# Substitutions in a minibinder against a Fengtaivirus tail completion protein

Target, the Fengtaivirus tail completion protein: MADHSTDASIPLRLRILRNLSETLETINPTTLGEDGQPLYKGEIFGKPLDLRSAVFRGRNKLGDESPQITVAILESPQQPDLSRQPDSADKSYDNWELLIKGDIVDDKKNPTDNCHILMAAVKQCLNLERKRQTNTIPQLGSSNILHMQGAVDRLDVSPGIVRPSEENISPYSFFWLVVTLRIVEDRSNPYRLTQAD

Starting binder: SVSNAGRSPAFREFRAEMISTLARLNASGVVPISQYTGEEGPAEWLEEVMAALREVADEWVRQGYVTPEEAEEVMAEMRRRAQVVIELAR

Predicted complex (target, then binder):
């Protein structure tokens, strides 16, 4: 359902990005923790954070729209990849760097306060997701990060950086996080769901 | 509410997976409760959510990681949690 992992009509990397979007969209007031209470505590202007319509992939040109919150999943500029891939005939391992950029309207008195609240929720969400492992799902071995059945075997989140709005230019403060995914791909088939050994 | 106390690691992972799956099913683009409007909408949403959660639970039982009894216990918890989601969406 919320798991795109098995849809072979969609390239593996796009399925990963879609699952990441859906994971971030769980940052909303109907998501309950293990104790049955709302998991995310952050509020902006007296209302709980709600990212269900606020997560985008790539750079979105919002035109004249002025949303309170935008969270964008971006890809880092490509670097030369000098890492050694494991010697499996059909498998490759790659560290795929993503940039999560969050923009949120300023608080009038303390402009970056809202951005810290948003960044904390995003980091909470991603750190919970990085721990999604089970040695009890046979097709996934020890990892089910982003519900990708082992195709993502590690997720790392940077500490993050909050920046204020530029005075007289933008009413938005922003943060960015570097998220690094270690992914397993089939060299001969970029659609195939593949697992780490 | 179901407790993790005295439960195996497999049970705790199963319960955490089911809680997470419920949250993701409600995310936009899958089975979002916001798209189930009208008087019958919440009941229809609940049926779809529980069916999807059943598929996950059945796979864990089929692989032998949790017992059928443990799966039914967690399924009952997920139904209670889904009812709270309905109340919060009102």
């Amino acid at each position: 359902m919320a798991d795109h992992s098995t849809d072979a009509s969609i390239p593996l990397r796009l399925r990963i990005l879609r699952n990441l979007s859906e994971t971030l969209e769980t940052i909303n007031p109907t998501t309950l923790g293990e104790d049955g209470q709302p998991l995310y505590k952050g509020e902006i202007f007296g209302k709980p954070l709600d990212l269900r319509s606020a997560v985008f992939r790539g750079r979105n040109k919002l035109g004249d729209e002025s949303p309170q919150i935008t969270v964008a999943i971006l890809e880092s500029p490509q670097q030369p990849d000098l890492s050694r891939q494991p010697d499996s005939a059909d498998k490759s391992y790659d560290n795929w760097e993503l940039l999560i950029k969050g923009d949120i309207v300023d608080d009038k008195k303390n402009p970056t306060d809202n951005c810290h609240i948003l960044m904390a929720a995003v980091k909470q969400c991603l750190n919970l997701e990085r721990k999604r492992q089970t040695n009890t799902i046979p097709q996934l071995g020890s990892s089910n990060i982003l519900h990708m059945q082992g195709a993502v075997d590690r997720l790392d989140v940077s500490p993050g950086i909050v920046r204020p709005s530029e005075e007289n230019i933008s009413p938005y403060s922003f943060f960015w996080l570097v998220v690094t995914l270690r992914i397993v791909e089939d060299r001969s088939n970029p659609y195939r769901l593949t697992q780490a050994d | 509410s179901v407790s993790n106390a005295g439960r195996s690691p497999a049970f705790r992972e199963f319960r955490a997976e089911m809680i997470s799956t419920l949250a993701r099913l409600n995310a936009s683009g899958v089975v979002p409760i916001s798209q189930y409007t009208g008087e019958e909408g919440p009941a229809e949403w609940l049926e779809e959510v529980m069916a999807a959660l059943r598929e996950v639970a059945d796979e864990w039982v089929r692989q032998g990681y949790v017992t059928p009894e443990e799966a039914e216990e967690v399924m009952a918890e997920m139904r209670r949690r889904a009812q709270v989601v309905i109340e919060l969406a009102r």

Every structure and binding outcome here comes from computation, not experiment.

## V30R + V85I + L88R

The reference, our best design so far, is initially the starting binder. Its V30 rests against target M1 and A2, and V85 and L88 against target T30. How does V30R + V85I + L88R affect binding strength?

Result: Predicted strength drops sharply, and no reliable complex emerges. Two long, charged arginines may fit poorly where nonpolar side chains sat.

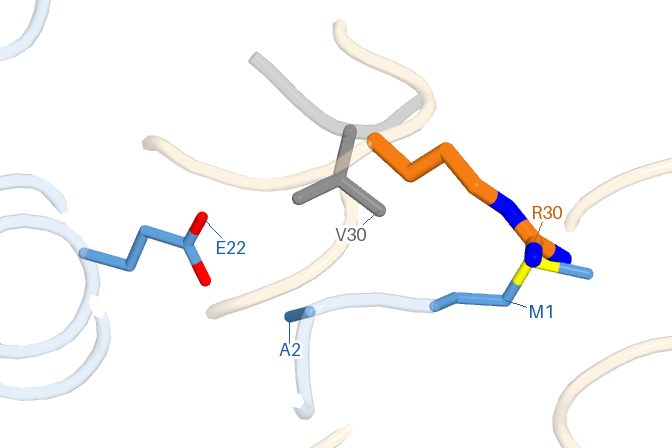
V30R overlaid on the reference near target M1, A2 and E22, with the old side chain gray, the new orange and target residues blue. Each close-up shows one of several predicted models, with close polar atoms joined by dashes; a bond that most other predictions lack is treated as absent in the text.

## R24F + N26M + Y65R

Binder R24 forms a salt bridge with target E22 and hydrogen-bonds to target H147 and the A2 backbone. N26 hydrogen-bonds to target T30, and Y65 lies against target T136, I137 and P138. Does R24F + N26M + Y65R compromise binding?

Result: Yes, predicted binding suffers severely. Phenylalanine and methionine cannot reproduce those polar bonds, a likely contributor.

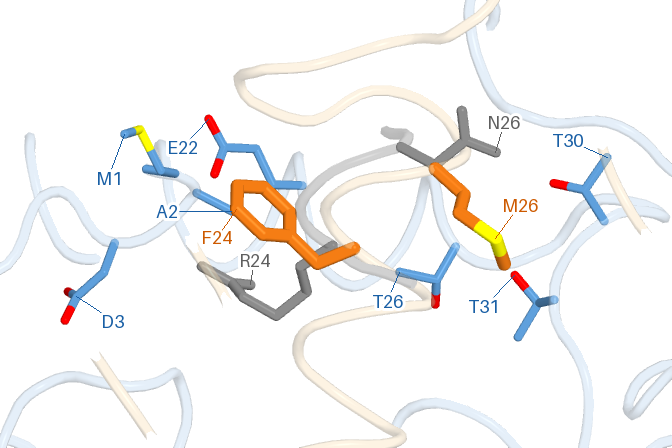
R24F + N26M overlaid on the reference near target A2, E22 and T30.

## R24Y + W60F + Y65R

Binder R24 bridges target A2, E22 and H147, Y65 covers target T136 to P138, and W60 has no consistent contact. Does R24Y + W60F + Y65R hold the target differently?

Result: Yes, the modelled hold is far weaker. Tyrosine can hydrogen-bond but lacks a positive charge for target E22, though Y65R could also be responsible.

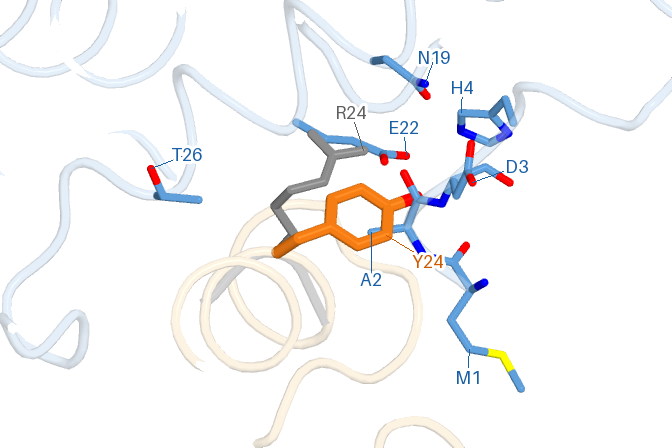
R24Y overlaid on the reference near target A2, N19 and E22.

## S1M + R24E

Binder S1 only grazes target E34, while R24 pairs with target E22. What does S1M + R24E do to affinity?

Result: It lowers predicted affinity greatly. The charge reversal is the likelier cause, since it would replace a salt bridge with repulsion.

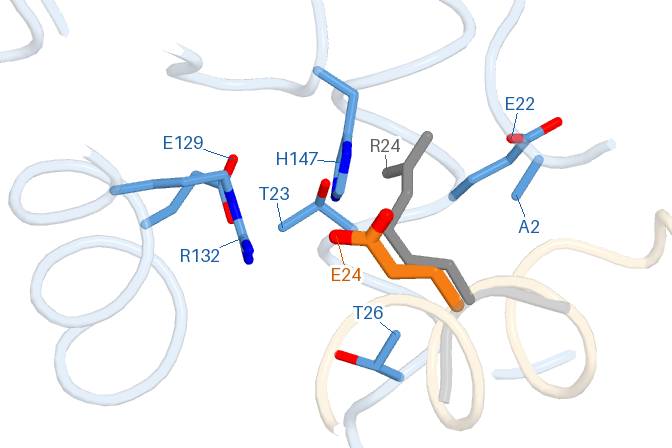
R24E overlaid on the reference near target E22, R132 and H147.

## R15Y + R81P

Binder R15 hydrogen-bonds to the backbone of target E34, and R81 to that of target G33 and E34. What is the impact of R15Y + R81P?

Result: Computed binding strength falls steeply. Both arginines leave this acidic target loop, and proline may also distort the binder's third helix.

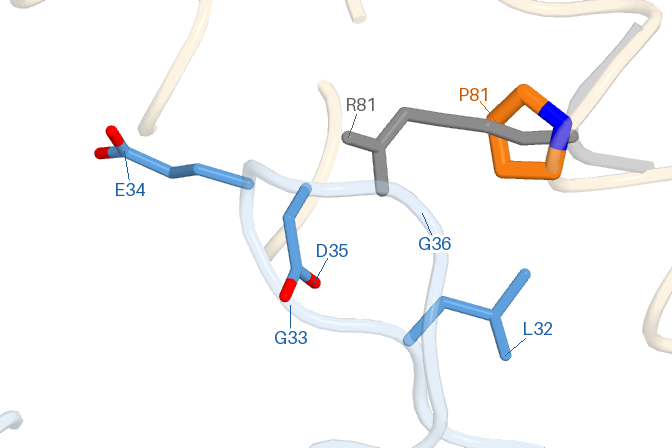
R81P overlaid on the reference beside target L32 to G36.

## S1G + I19A

Binder S1 brushes target E34, and I19, in the first helix, presses against it. Does S1G + I19A weaken binding?

Result: Yes, predicted binding is badly compromised. Alanine may be too short to support the target loop as isoleucine does.

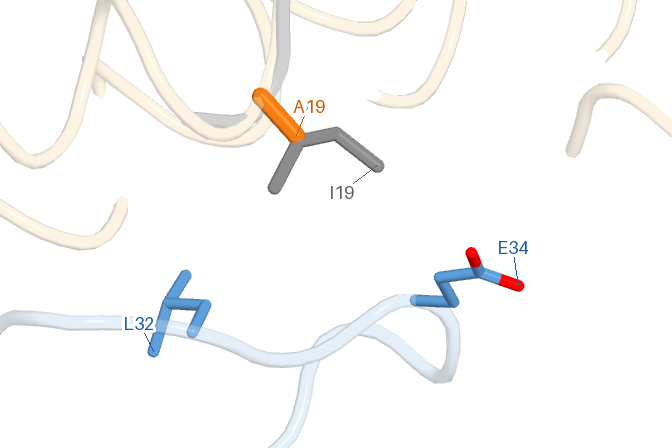
I19A overlaid on the reference near target L32 and E34.

## A52Q + M78L + R81F

Binder A52 just reaches target M1, M78 has no consistent contact, and R81 bonds to the backbone of target G33 and E34. Does A52Q + M78L + R81F change the hold?

Result: Yes, it is predicted to hold far better and becomes the reference. Q52 hydrogen-bonds to the target M1 backbone, F81 lies against target L32 and G36, and L78 stays uninvolved. Binder V85 gains contact with target L32, while N4 loses its bond to target E34. Nonpolar packing around the leucine plausibly outweighs the lost hydrogen bonds, but no substitution can be credited alone.

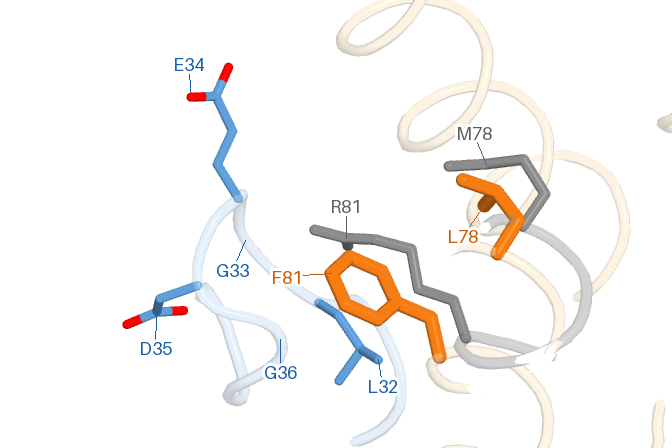
R81F + M78L beside target L32 to G36.

## R62A + A89H

Binder R62 makes no lasting contact, and A89 skims target T30. What does R62A + A89H do to affinity?

Result: It raises predicted affinity, and this mutant becomes the reference. Neither new residue adds a contact. Elsewhere, binder A10 now meets target I137 and T21 leaves target M1. These shifts do not clearly explain the gain.

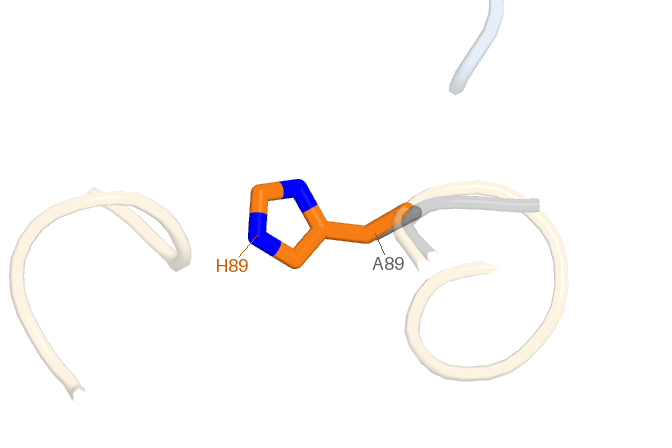
A89H, with no target residue close enough to draw.

## T21F + Q52W

In this reference, binder T21 has no stable contact and Q52 only brushes target M1. How does T21F + Q52W affect binding strength?

Result: Predicted strength decreases dramatically, leaving no trustworthy binding pose. Two large rings may crowd the target's N-terminus.

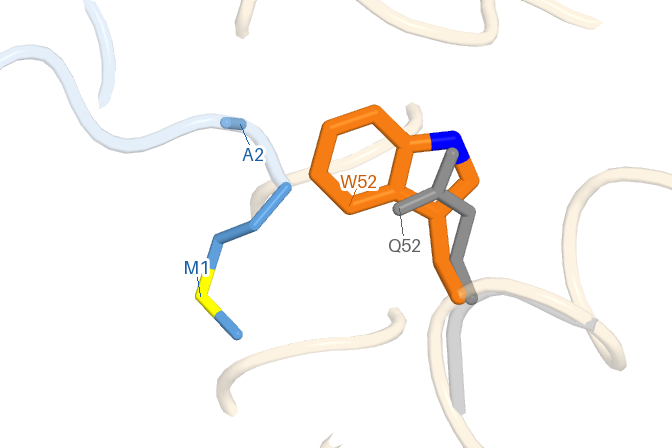
Q52W overlaid on the reference near target M1 and A2.

## A23M + Y65E

Binder A23 nestles against target T26 and T31, and Y65 now touches target I137, Q139 and L140. Is binding compromised by A23M + Y65E?

Result: Yes, heavily, in the prediction. Methionine may overfill alanine's space, and glutamate brings charge to a largely nonpolar patch.

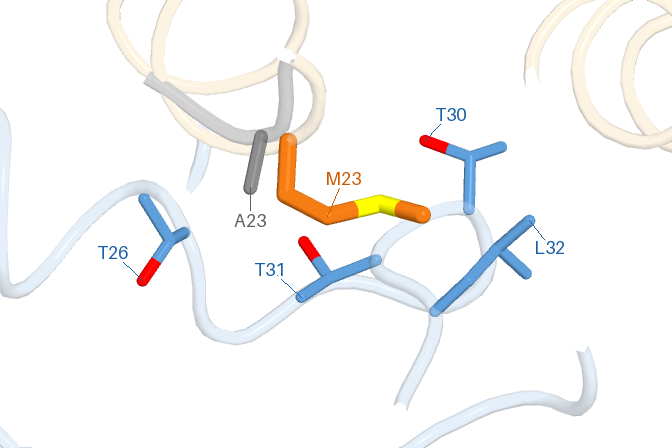
A23M overlaid on the reference near target T26, T30 and T31.

## A10K + R24E

Binder A10 contacts target I137, and R24 still bonds to target A2, E22 and H147. With A10K + R24E, does the binder hold differently?

Result: Yes, its predicted hold largely disappears. R24E has now fared badly with two different partners, supporting the inference that this position needs positive charge.

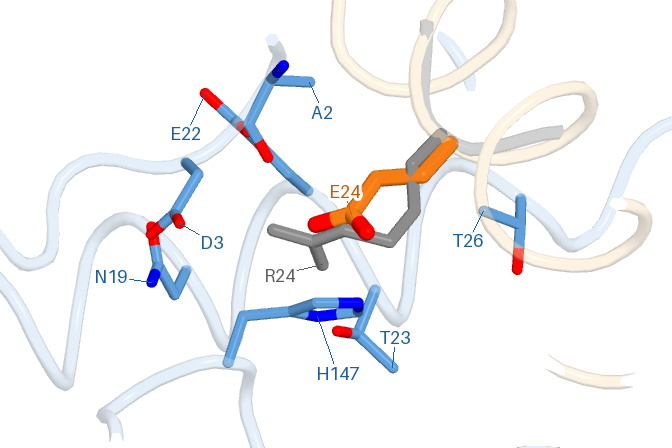
R24E overlaid on the reference near target A2, E22 and H147.

## Q52V + Y65F

Binder Q52 lightly touches target M1, while Y65 sits on target I137, Q139 and L140. What happens to affinity with Q52V + Y65F?

Result: Predicted affinity is much lower. Phenylalanine keeps the ring, so the missing hydroxyl may matter, as may the loss of glutamine's amide.

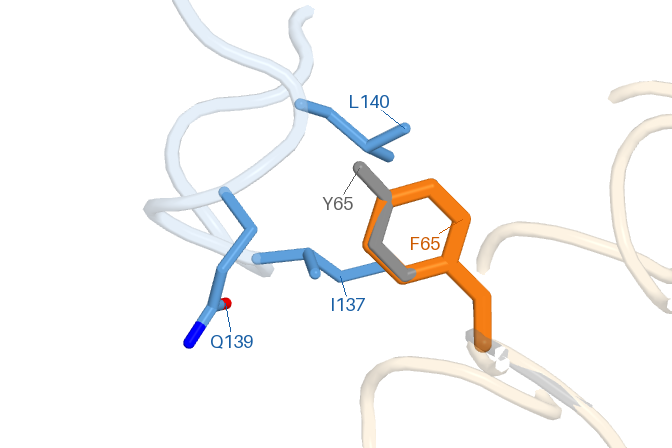
Y65F overlaid on the reference near target I137, Q139 and L140.

## L25M + V30W + F81T

Binder L25 grazes target M1 and A2, V30 contacts target A2, and F81 covers target L32 and G36. What is the impact of L25M + V30W + F81T?

Result: Modelled binding strength falls a long way. Tryptophan, like arginine earlier, may be too large at position 30, and threonine offers much less surface than F81.

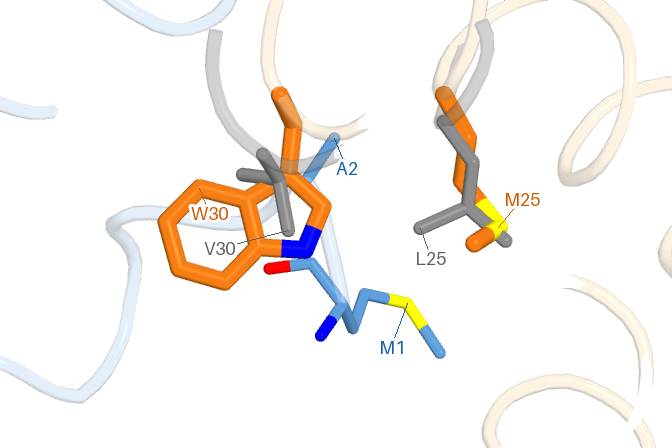
V30W + L25M overlaid on the reference near target M1 and A2.

## E17Q + I19S + Y65W

Binder E17 forms a salt bridge with target R132, I19 supports target E34, and Y65 meets target I137, Q139 and L140. Does E17Q + I19S + Y65W compromise binding?

Result: Yes, a large loss is predicted. Neutralizing E17, shrinking I19 or enlarging Y65 could each account for it.

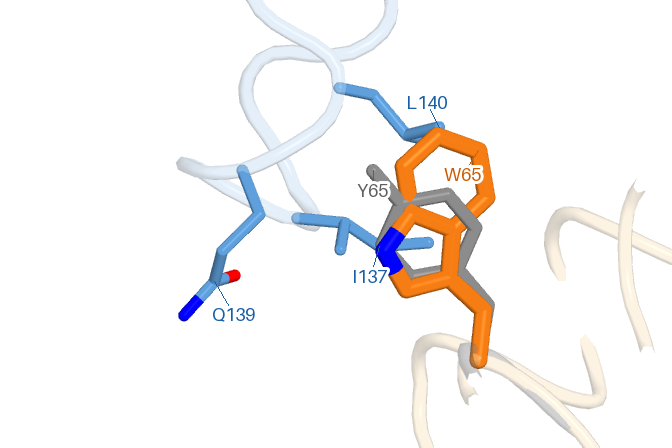
Y65W overlaid on the reference near target I137, Q139 and L140.

## L25F + A27S + F81L

Binder L25 skims target M1 and A2, A27 lies against target E25 and T26, and F81 against target L32 and G36. Does L25F + A27S + F81L alter the hold?

Result: Yes, the computed hold is far poorer. Leucine may not match phenylalanine's flat face, or the added bulk at 25 and 27 may disturb the fit.

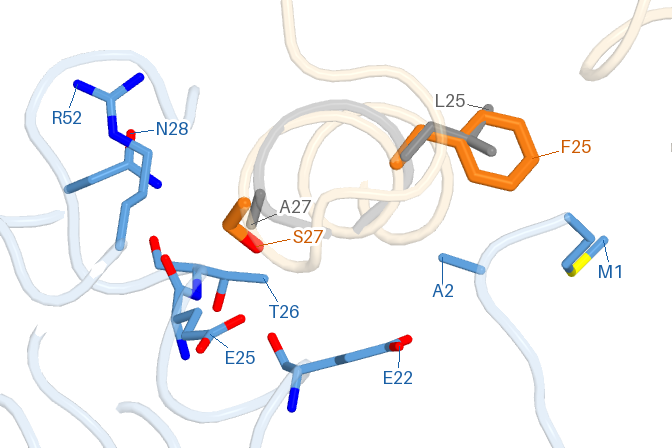
A27S + L25F overlaid on the reference near target M1, E25 and T26.

## E13Y + I19A

Binder E13 rests on target I137, and I19 on target E34. What does E13Y + I19A do to affinity?

Result: It cuts predicted affinity sharply. Every mutant that shortens I19 has fared badly, suggesting its bulk matters, although each carries other substitutions.

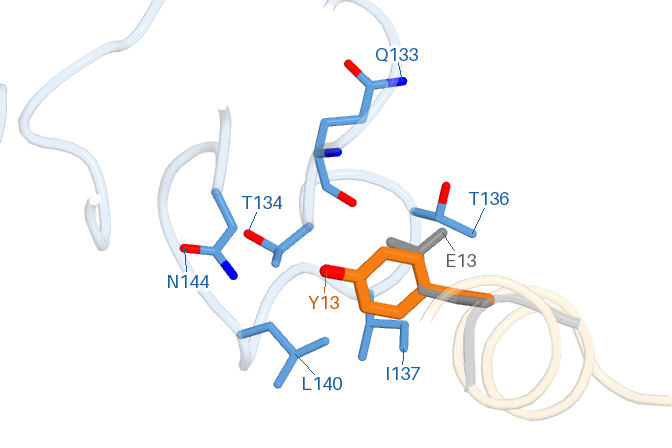
E13Y overlaid on the reference near target T134, T136 and I137.

## E13R + E17Q + F81Y

Binder E13 touches target I137, E17 pairs with target R132, and F81 contacts target L32 and G36. How does E13R + E17Q + F81Y affect binding strength?

Result: Predicted strength decreases greatly. Removing two negative charges and adding a positive one near target R132 is probably unfavorable, and tyrosine's effect cannot be separated out.

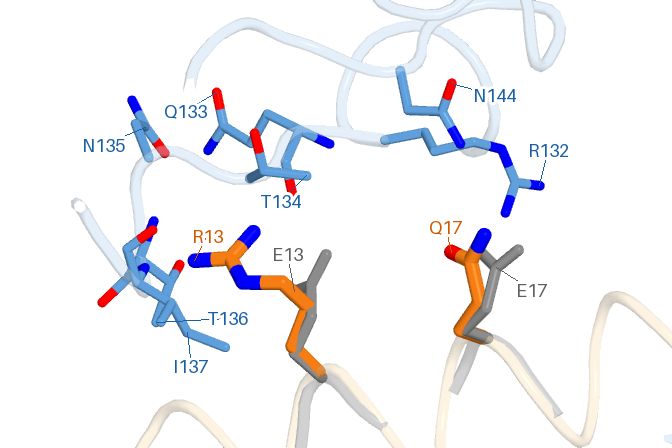
E13R + E17Q overlaid on the reference near target R132, T136 and I137.

## Q83E + V84R

Binder Q83 has no regular contact, and V84 leans on target L32. Does Q83E + V84R compromise binding?

Result: No, it strengthens predicted binding and becomes the reference. E83 stays clear of the target, while R84 keeps the contact with target L32, presumably through its hydrocarbon stem. Binder E13 gains hydrogen bonds to target T136, S20 gains one to target H147, and A27 loses touch with target T26. The benefit may therefore be indirect.

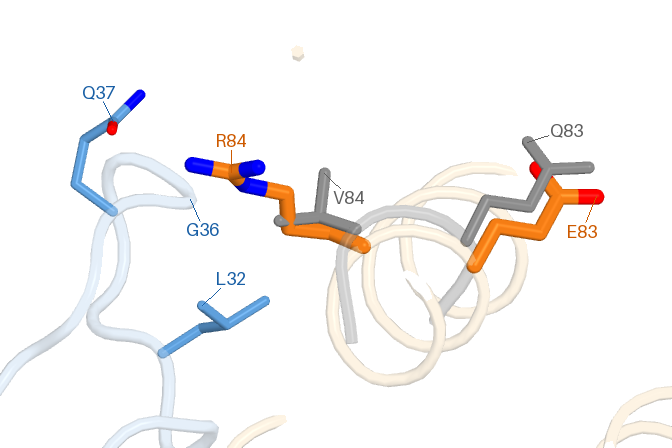
V84R + Q83E near target L32, G36 and Q37.

## What the predictions favor

The best design carries A52Q + R62A + M78L + R81F + Q83E + V84R + A89H. Its interface is confidently modelled, and it is predicted to bind far better than the starting binder.

Final binder: SVSNAGRSPAFREFRAEMISTLARLNASGVVPISQYTGEEGPAEWLEEVMAQLREVADEWVAQGYVTPEEAEEVMAELRRFAERVIELHR

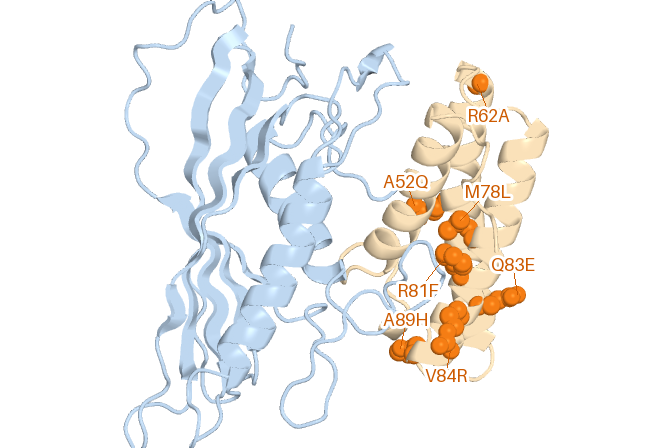
The final complex, with the target pale blue, the binder pale orange and substituted side chains as orange spheres.

Every mutant combines substitutions, and none of the rejected ones yields a reliable pose, so preferences at single positions are inferences.

The predictions favor complementary charges along the binder's first helix: R24 for target E22, E17 for target R132 and R15 for target E34. Hydrogen bonds surround them, from binder E13 to target T136, S20 to H147, N26 to T30, S28 to E25 and Q52 to the M1 backbone.

The target loop from T30 to P38 appears to want hydrocarbon surface, supplied by binder I19, F81, V85, L88 and the stem of R84. Around target I137, the predictions favor aromatic binder residues W60 and Y65, with the tyrosine also hydrogen-bonding to target Q139.

They favor compact side chains at binder 23, 27 and 30, and disfavor mutants that remove the charge at 17 or 24, shrink I19, replace Y65 or F81, or put large rings beside the target's N-terminus.